Substitutions in a nanobody directed at L-dopachrome isomerase

Target, a land-plant L-dopachrome isomerase: MPTLNLYTNVPVDTVVASDILKDATKAVAKIIGKPESYVMILLNGSVPIAFAGTEAPAAYGELISIGGLGPSVNGKLSSTIAEILETKLSIDCSRFYIKFYDVQRSFFGFNGSTF

Starting nanobody: QVQLQESGGGLVAAGGSLRLSCAASGNNFILPVMGWYRQAPGKERELVASILLTGITNYADSVKGRFTISRDNAKNTVYLAMASLKPEDTAVYYCAAIEPEDLTADLGDPSAYDYWGQGTQVTVSS

Backbone model:
């Protein structure tokens, strides 16, 4: 159920997108300590973004999980996802925001029900 | 409130087969992991097999190729088909489940499991 939703103003081709989705899945699962089969990654390229008044390469992320989050885990997630975006899309880590959401199971739907 | 009820245990000759069932009730939420543990006399409880709602399965090395775990999500039931049974498979078999908040990749750790059945005896005669 860990869900990472990423937005960037950088255009992302299919091959690079596949690489990011794969790397992010493995990283999120490993850092949170949950099975990869419950991880979802969304990547939204070519989204208009301004940060600090400029449209230079930037990104925004939201990570939702039913537990498994905290100061240490969140710091590792932030740095690792930033590294993936910098390596694959040349987005400076100083132009990336990520927000973390620890959600209750009843507010998270799956398989026609809630967790 | 969640209750796990095992059935299908018994006495079987070596080389024989059994099918265990475990029905879950009393939950209004998804059980993302269900599995089977076993405990032989004088030994620690050990993972036999686990299955995720997503279809991913894991097996202990000692049962690979002989046992098959499956899941019927509509019935909230997990099954263990046991074939080519050996005397060393003799144990109490426990159904176990993990609730969403406690979902972990370390499915071999019995402390990760929130719910346990009462167990069903499997005895394999030589």

The site comprised target helix residues S37 and Y38 and nearby loops. Binder CDR1 lay against target Y38, R105, F110, T114 and F115; CDR2 against target P35, S37, Y38, F110 and N111; and CDR3 against target M1, G33–P35, Y38, I66, R105 and F115. Numbering is sequential along each chain, and residues are the binder's unless marked as the target's. All structures and outcomes were computed, with nothing measured in the laboratory. Each step modified the current lead, initially the starting nanobody.

(1) N28D with L103I produced far looser predicted binding than the current lead. N28 had made no stable contact, whereas L103 had rested against target M1, P35 and Y38, its backbone hydrogen-bonded to target K34. The variant could not be placed reliably, leaving the cause unclear.

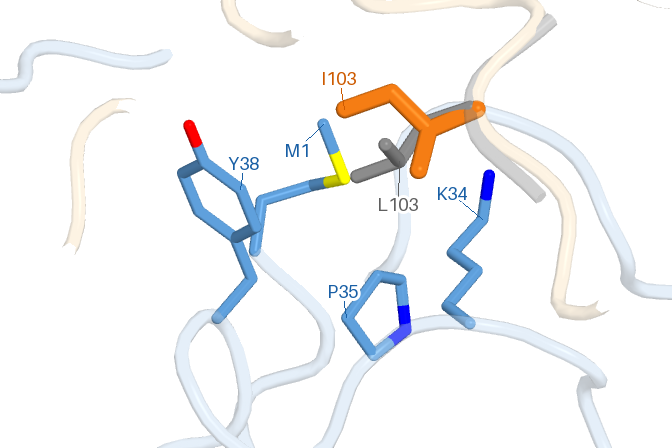
L103I overlaid on the earlier pose near target M1, K34, P35 and Y38, with the old side chain gray, the new orange and target residues blue. The close-ups each come from a single predicted structure, whose polar contacts are dashed; only those that persist from model to model count as bonds in the text.

(2) I30L, P32N, T54P and L103S rendered the binder far less potent in predicted binding. I30 had contacted target F110, T114 and F115, while the P32 backbone and T54 had hydrogen-bonded to target Y38 and S37, respectively. No dependable pose emerged, but proline lacks threonine's hydroxyl and serine lacks leucine's nonpolar bulk.

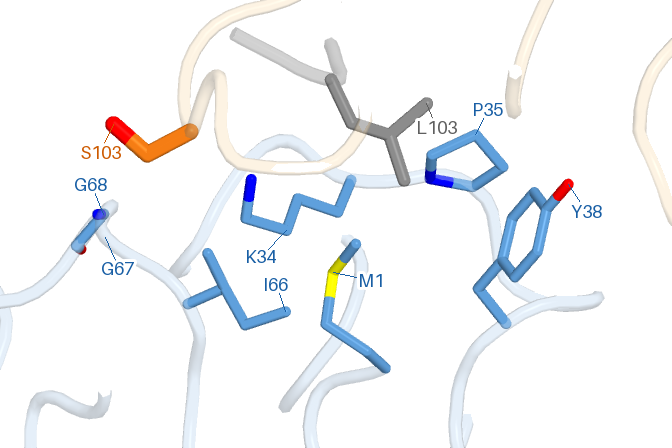
L103S overlaid on the earlier pose near target M1, K34, P35 and Y38.

(3) Once N28Y, L52I, P100G and T104N were made, the binder was expected to grip far more loosely. L52 had lain against target P35 and Y38, and P100 against target R105 and F115; T104 had been peripheral. The pose was uncertain, although replacing proline with flexible glycine may have disordered CDR3.

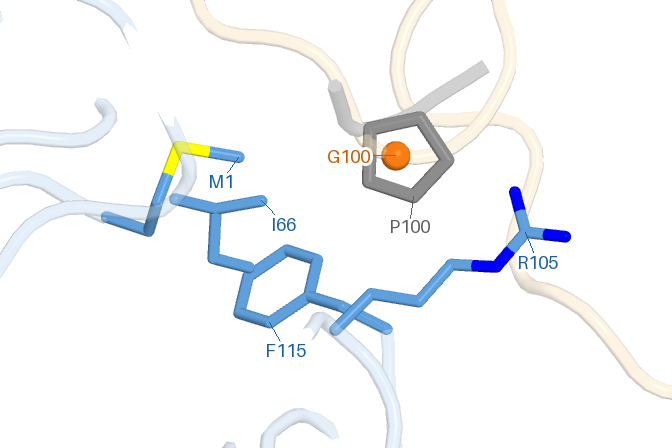
P100G overlaid on the earlier pose near target M1, I66, R105 and F115.

(4) With L52D, T54F, I56E and L103I, the modelled complex seemed more loosely bound. Charged D52 gave up leucine's packing, and E56 made no lasting contact. F54 reached target F110 but lacked the hydrogen bond to target S37. I103 kept its nonpolar contacts, yet backbone hydrogen bonds from positions 53, 103 and 105 disappeared, possibly contributing to the decline.

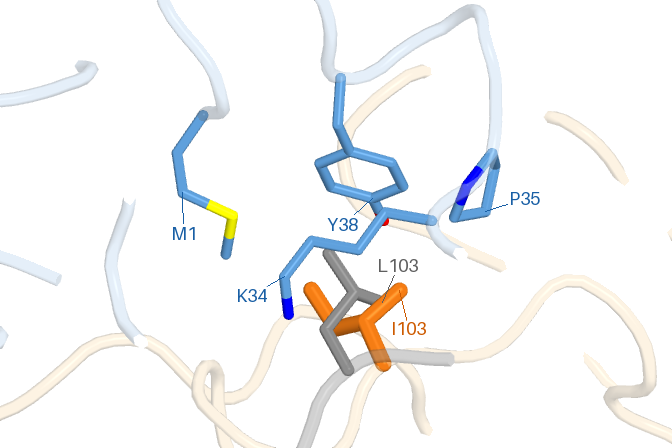
L103I beside target M1, K34, P35 and Y38.

(5) The model suggested that L52V with A105L greatly hindered recognition. The shorter V52 retained target Y38 but lost target P35. L105 kept the backbone hydrogen bond to target G33 and added packing there, while the P100 backbone gained a bond to target K34. These modest changes did not readily explain so large a loss.

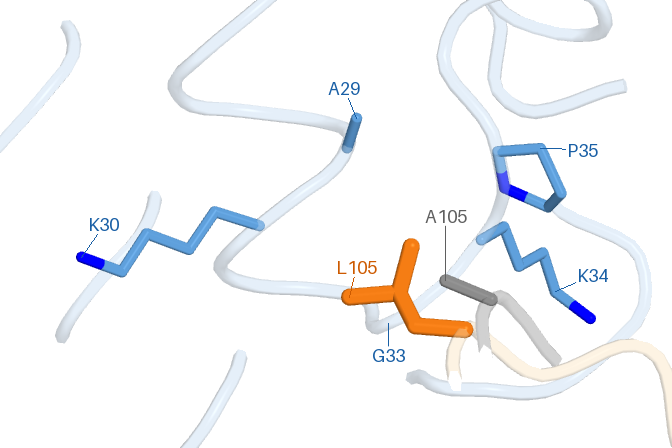
A105L beside target A29, G33, K34 and P35.

(6) Following N28L, P32K, L52T and E101R, the nanobody was predicted to bind far less tightly. P32 and L52 had both touched target Y38, and E101 had formed a salt bridge with target R105. No reliable pose was found; added positive charge near target K34 and R105 may have been repulsive.

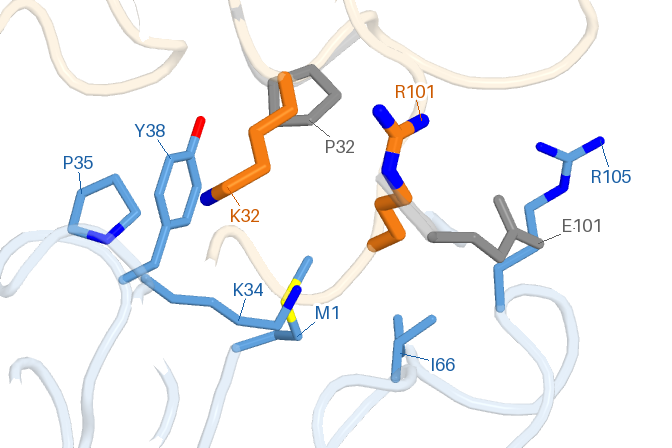
E101R and P32K overlaid on the earlier pose near target K34, Y38, I66 and R105.

(7) T54I with P100R produced far weaker computed binding than the current lead. Isoleucine removed the hydroxyl available to target S37, and arginine put positive charge where proline had met target R105. Either could have mattered, but the variant's placement was too uncertain to tell.

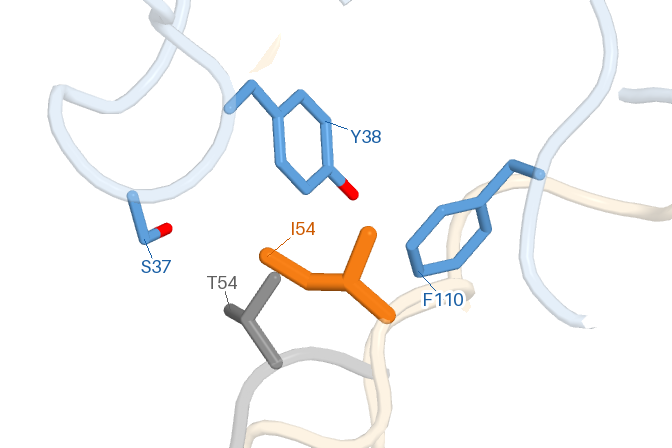
T54I beside target S37, Y38 and F110.

(8) I30H, P32V, L53F and A105D rendered the binder more potent in predicted binding, and this variant became the current lead. H30 kept contact with target F110 and F115, reached target N111, and added hydrogen bonds to the backbone of target T114 and F115. V32 gained contact with target F115, F53 preserved leucine's contacts, and D105 added packing against target G33, beside the positive target K34. Histidine's ability to both pack and hydrogen-bond plausibly helped, although no substitution was isolated.

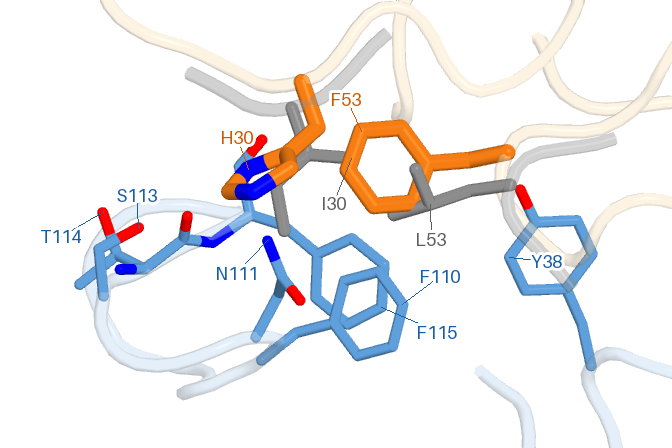
I30H and L53F beside target Y38, F110, N111, T114 and F115.

(9) Once T54F and E99Q were made, the binder was expected to grip more tightly, and both were carried into the current lead. F54 traded the hydrogen bond to target S37 for packing across target S37, Y38 and F110. Q99 lost the salt bridge to target R105 and only grazed it. Aromatic packing may have outweighed these losses, though T54F had also appeared, with different partners, in the unfavorable step 4.

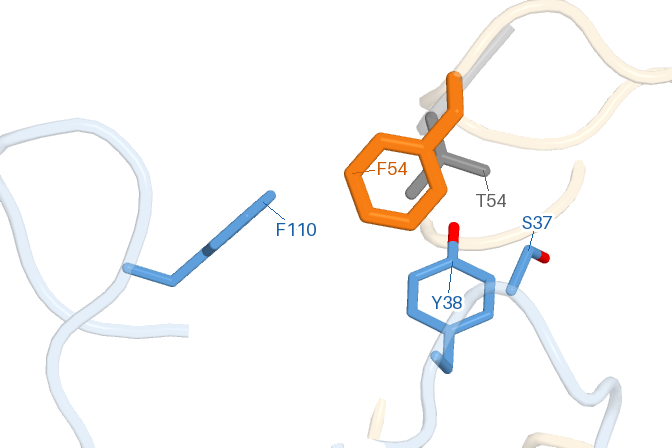
T54F beside target S37, Y38 and F110.

(10) With P100G and D105N, the modelled complex seemed far more loosely bound. The pair removed the proline ring from target R105 and F115 and a negative charge from beside target K34. No trustworthy pose resulted, so loop flexibility and lost attraction remained conjectures.

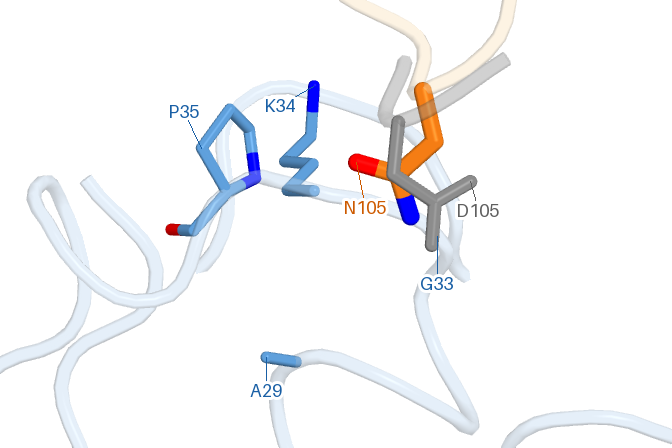
D105N beside target A29, G33, K34 and P35.

(11) The model suggested that H30L, F54Y, E101M and D105G severely hindered recognition. L30 still touched target F110 and F115 but made none of histidine's hydrogen bonds, and M101 lost the salt bridge to target R105. Y54 no longer met target S37, while G105 kept only its backbone bond. Nonpolar replacements at 30 and 101 appeared poorly matched to these polar partners.

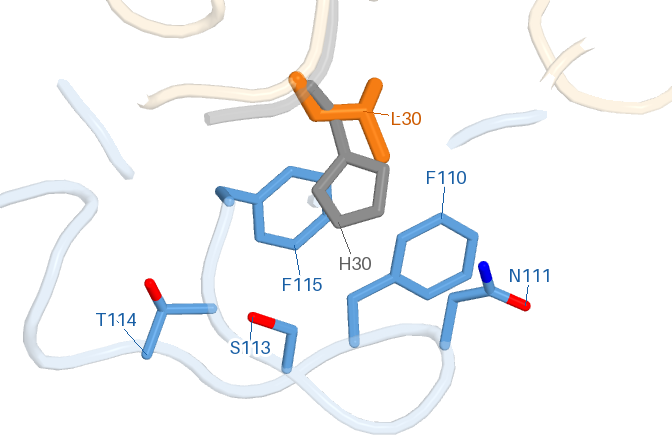
H30L beside target F110, N111, T114 and F115.

(12) Following P100M and E101I, the nanobody was predicted to bind much less tightly. M100 additionally reached target M1 and I66, while I101 lost the salt bridge and met target K34 and P35 instead. The pose shifted, with H30 gaining a hydrogen bond to target Y38 but losing one to target T114. The new contacts apparently did not compensate.

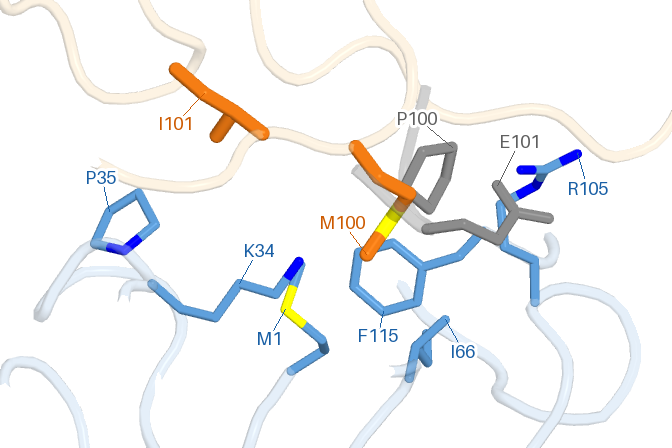
P100M and E101I beside target M1, K34, P35, I66 and R105.

(13) P100V with D105L produced far looser predicted binding than the current lead. V100 added contacts with target M1 and I66, and L105 with target P35. However, F29 moved from target R105 to target S113, and H30 lost its packing against target F110 and N111, suggesting that changes in CDR3 had disturbed CDR1.

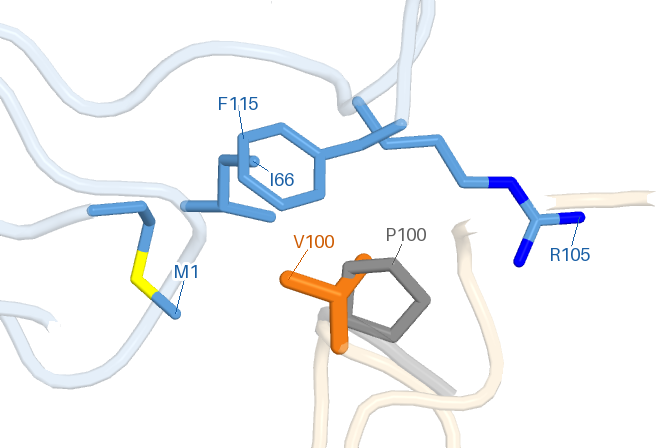
P100V beside target M1, I66, R105 and F115.

(14) H30V, L52Q, E101S and D105Q rendered the binder much less potent in computed binding. V30 touched only target F110 and the backbone of target T114, and S101 lost the salt bridge. Q52 exchanged nonpolar packing for a hydrogen bond to target S37, while Q105 bonded to the backbone of target A29 and K34. These new bonds seemed insufficient to offset the losses.

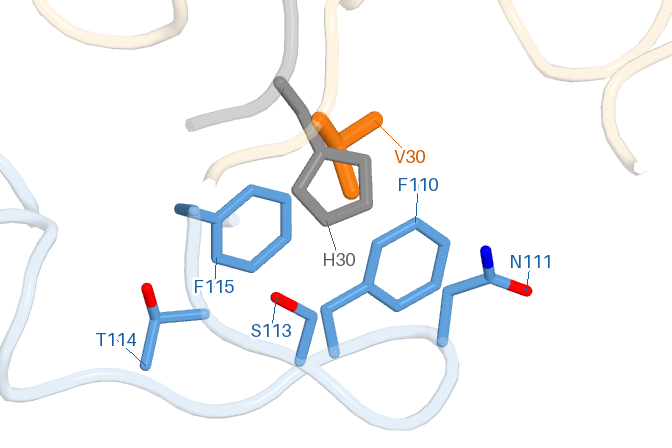
H30V beside target F110, N111, T114 and F115.

(15) Once H30I, V32P, L103I and D105G were made, the binder was expected to grip far more loosely. Restoring the starting CDR1 residues removed the hydrogen bonds at 30 and the contact between position 32 and target F115. I103 retained leucine's contacts, whereas G105 lost packing against target G33 and K34. The decline was consistent with undoing much of step 8.

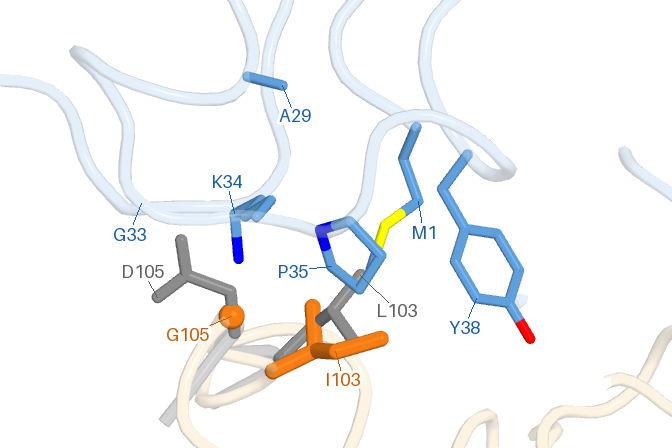
L103I and D105G beside target M1, G33, K34, P35 and Y38.

The best design came from step 9. It carried I30H, P32V, L53F, T54F, E99Q and A105D, and was predicted to bind far better than the starting nanobody, with a confidently modelled interface.

Final sequence: QVQLQESGGGLVAAGGSLRLSCAASGNNFHLVVMGWYRQAPGKERELVASILFFGITNYADSVKGRFTISRDNAKNTVYLAMASLKPEDTAVYYCAAIQPEDLTDDLGDPSAYDYWGQGTQVTVSS

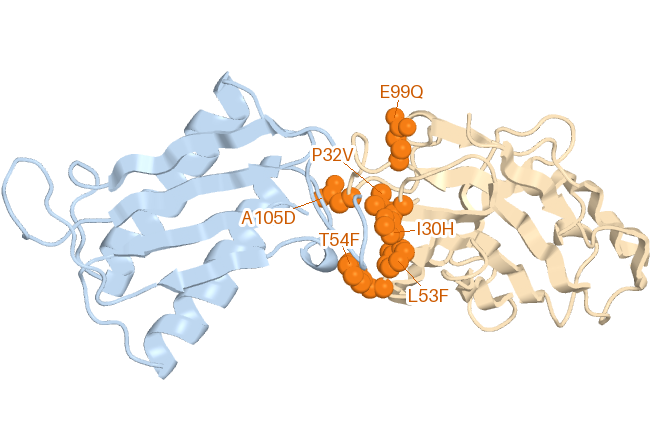
The final complex, with the target pale blue, the binder pale orange and side chains differing from the start as orange spheres.

Because substitutions always came in groups, preferences at single positions remained inferences. In CDR1, the predictions favored histidine at 30, packing against target F110 while hydrogen-bonding to target N111, T114 and F115, flanked by nonpolar F29 and V32. In CDR2, they favored leucine at 52 against target P35 and Y38, and phenylalanines at 53 and 54 around target Y38 and F110. In CDR3, they favored rigid proline at 100, glutamate at 101 paired with target R105, leucine at 103 against target M1, P35 and Y38, and aspartate at 105 beside target G33 and K34. The salt bridge from position 99 appeared dispensable. Combinations to avoid, by these predictions, were those replacing L52, P100, E101 or L103, exchanging H30 for an aliphatic residue, or placing positive charge near target R105.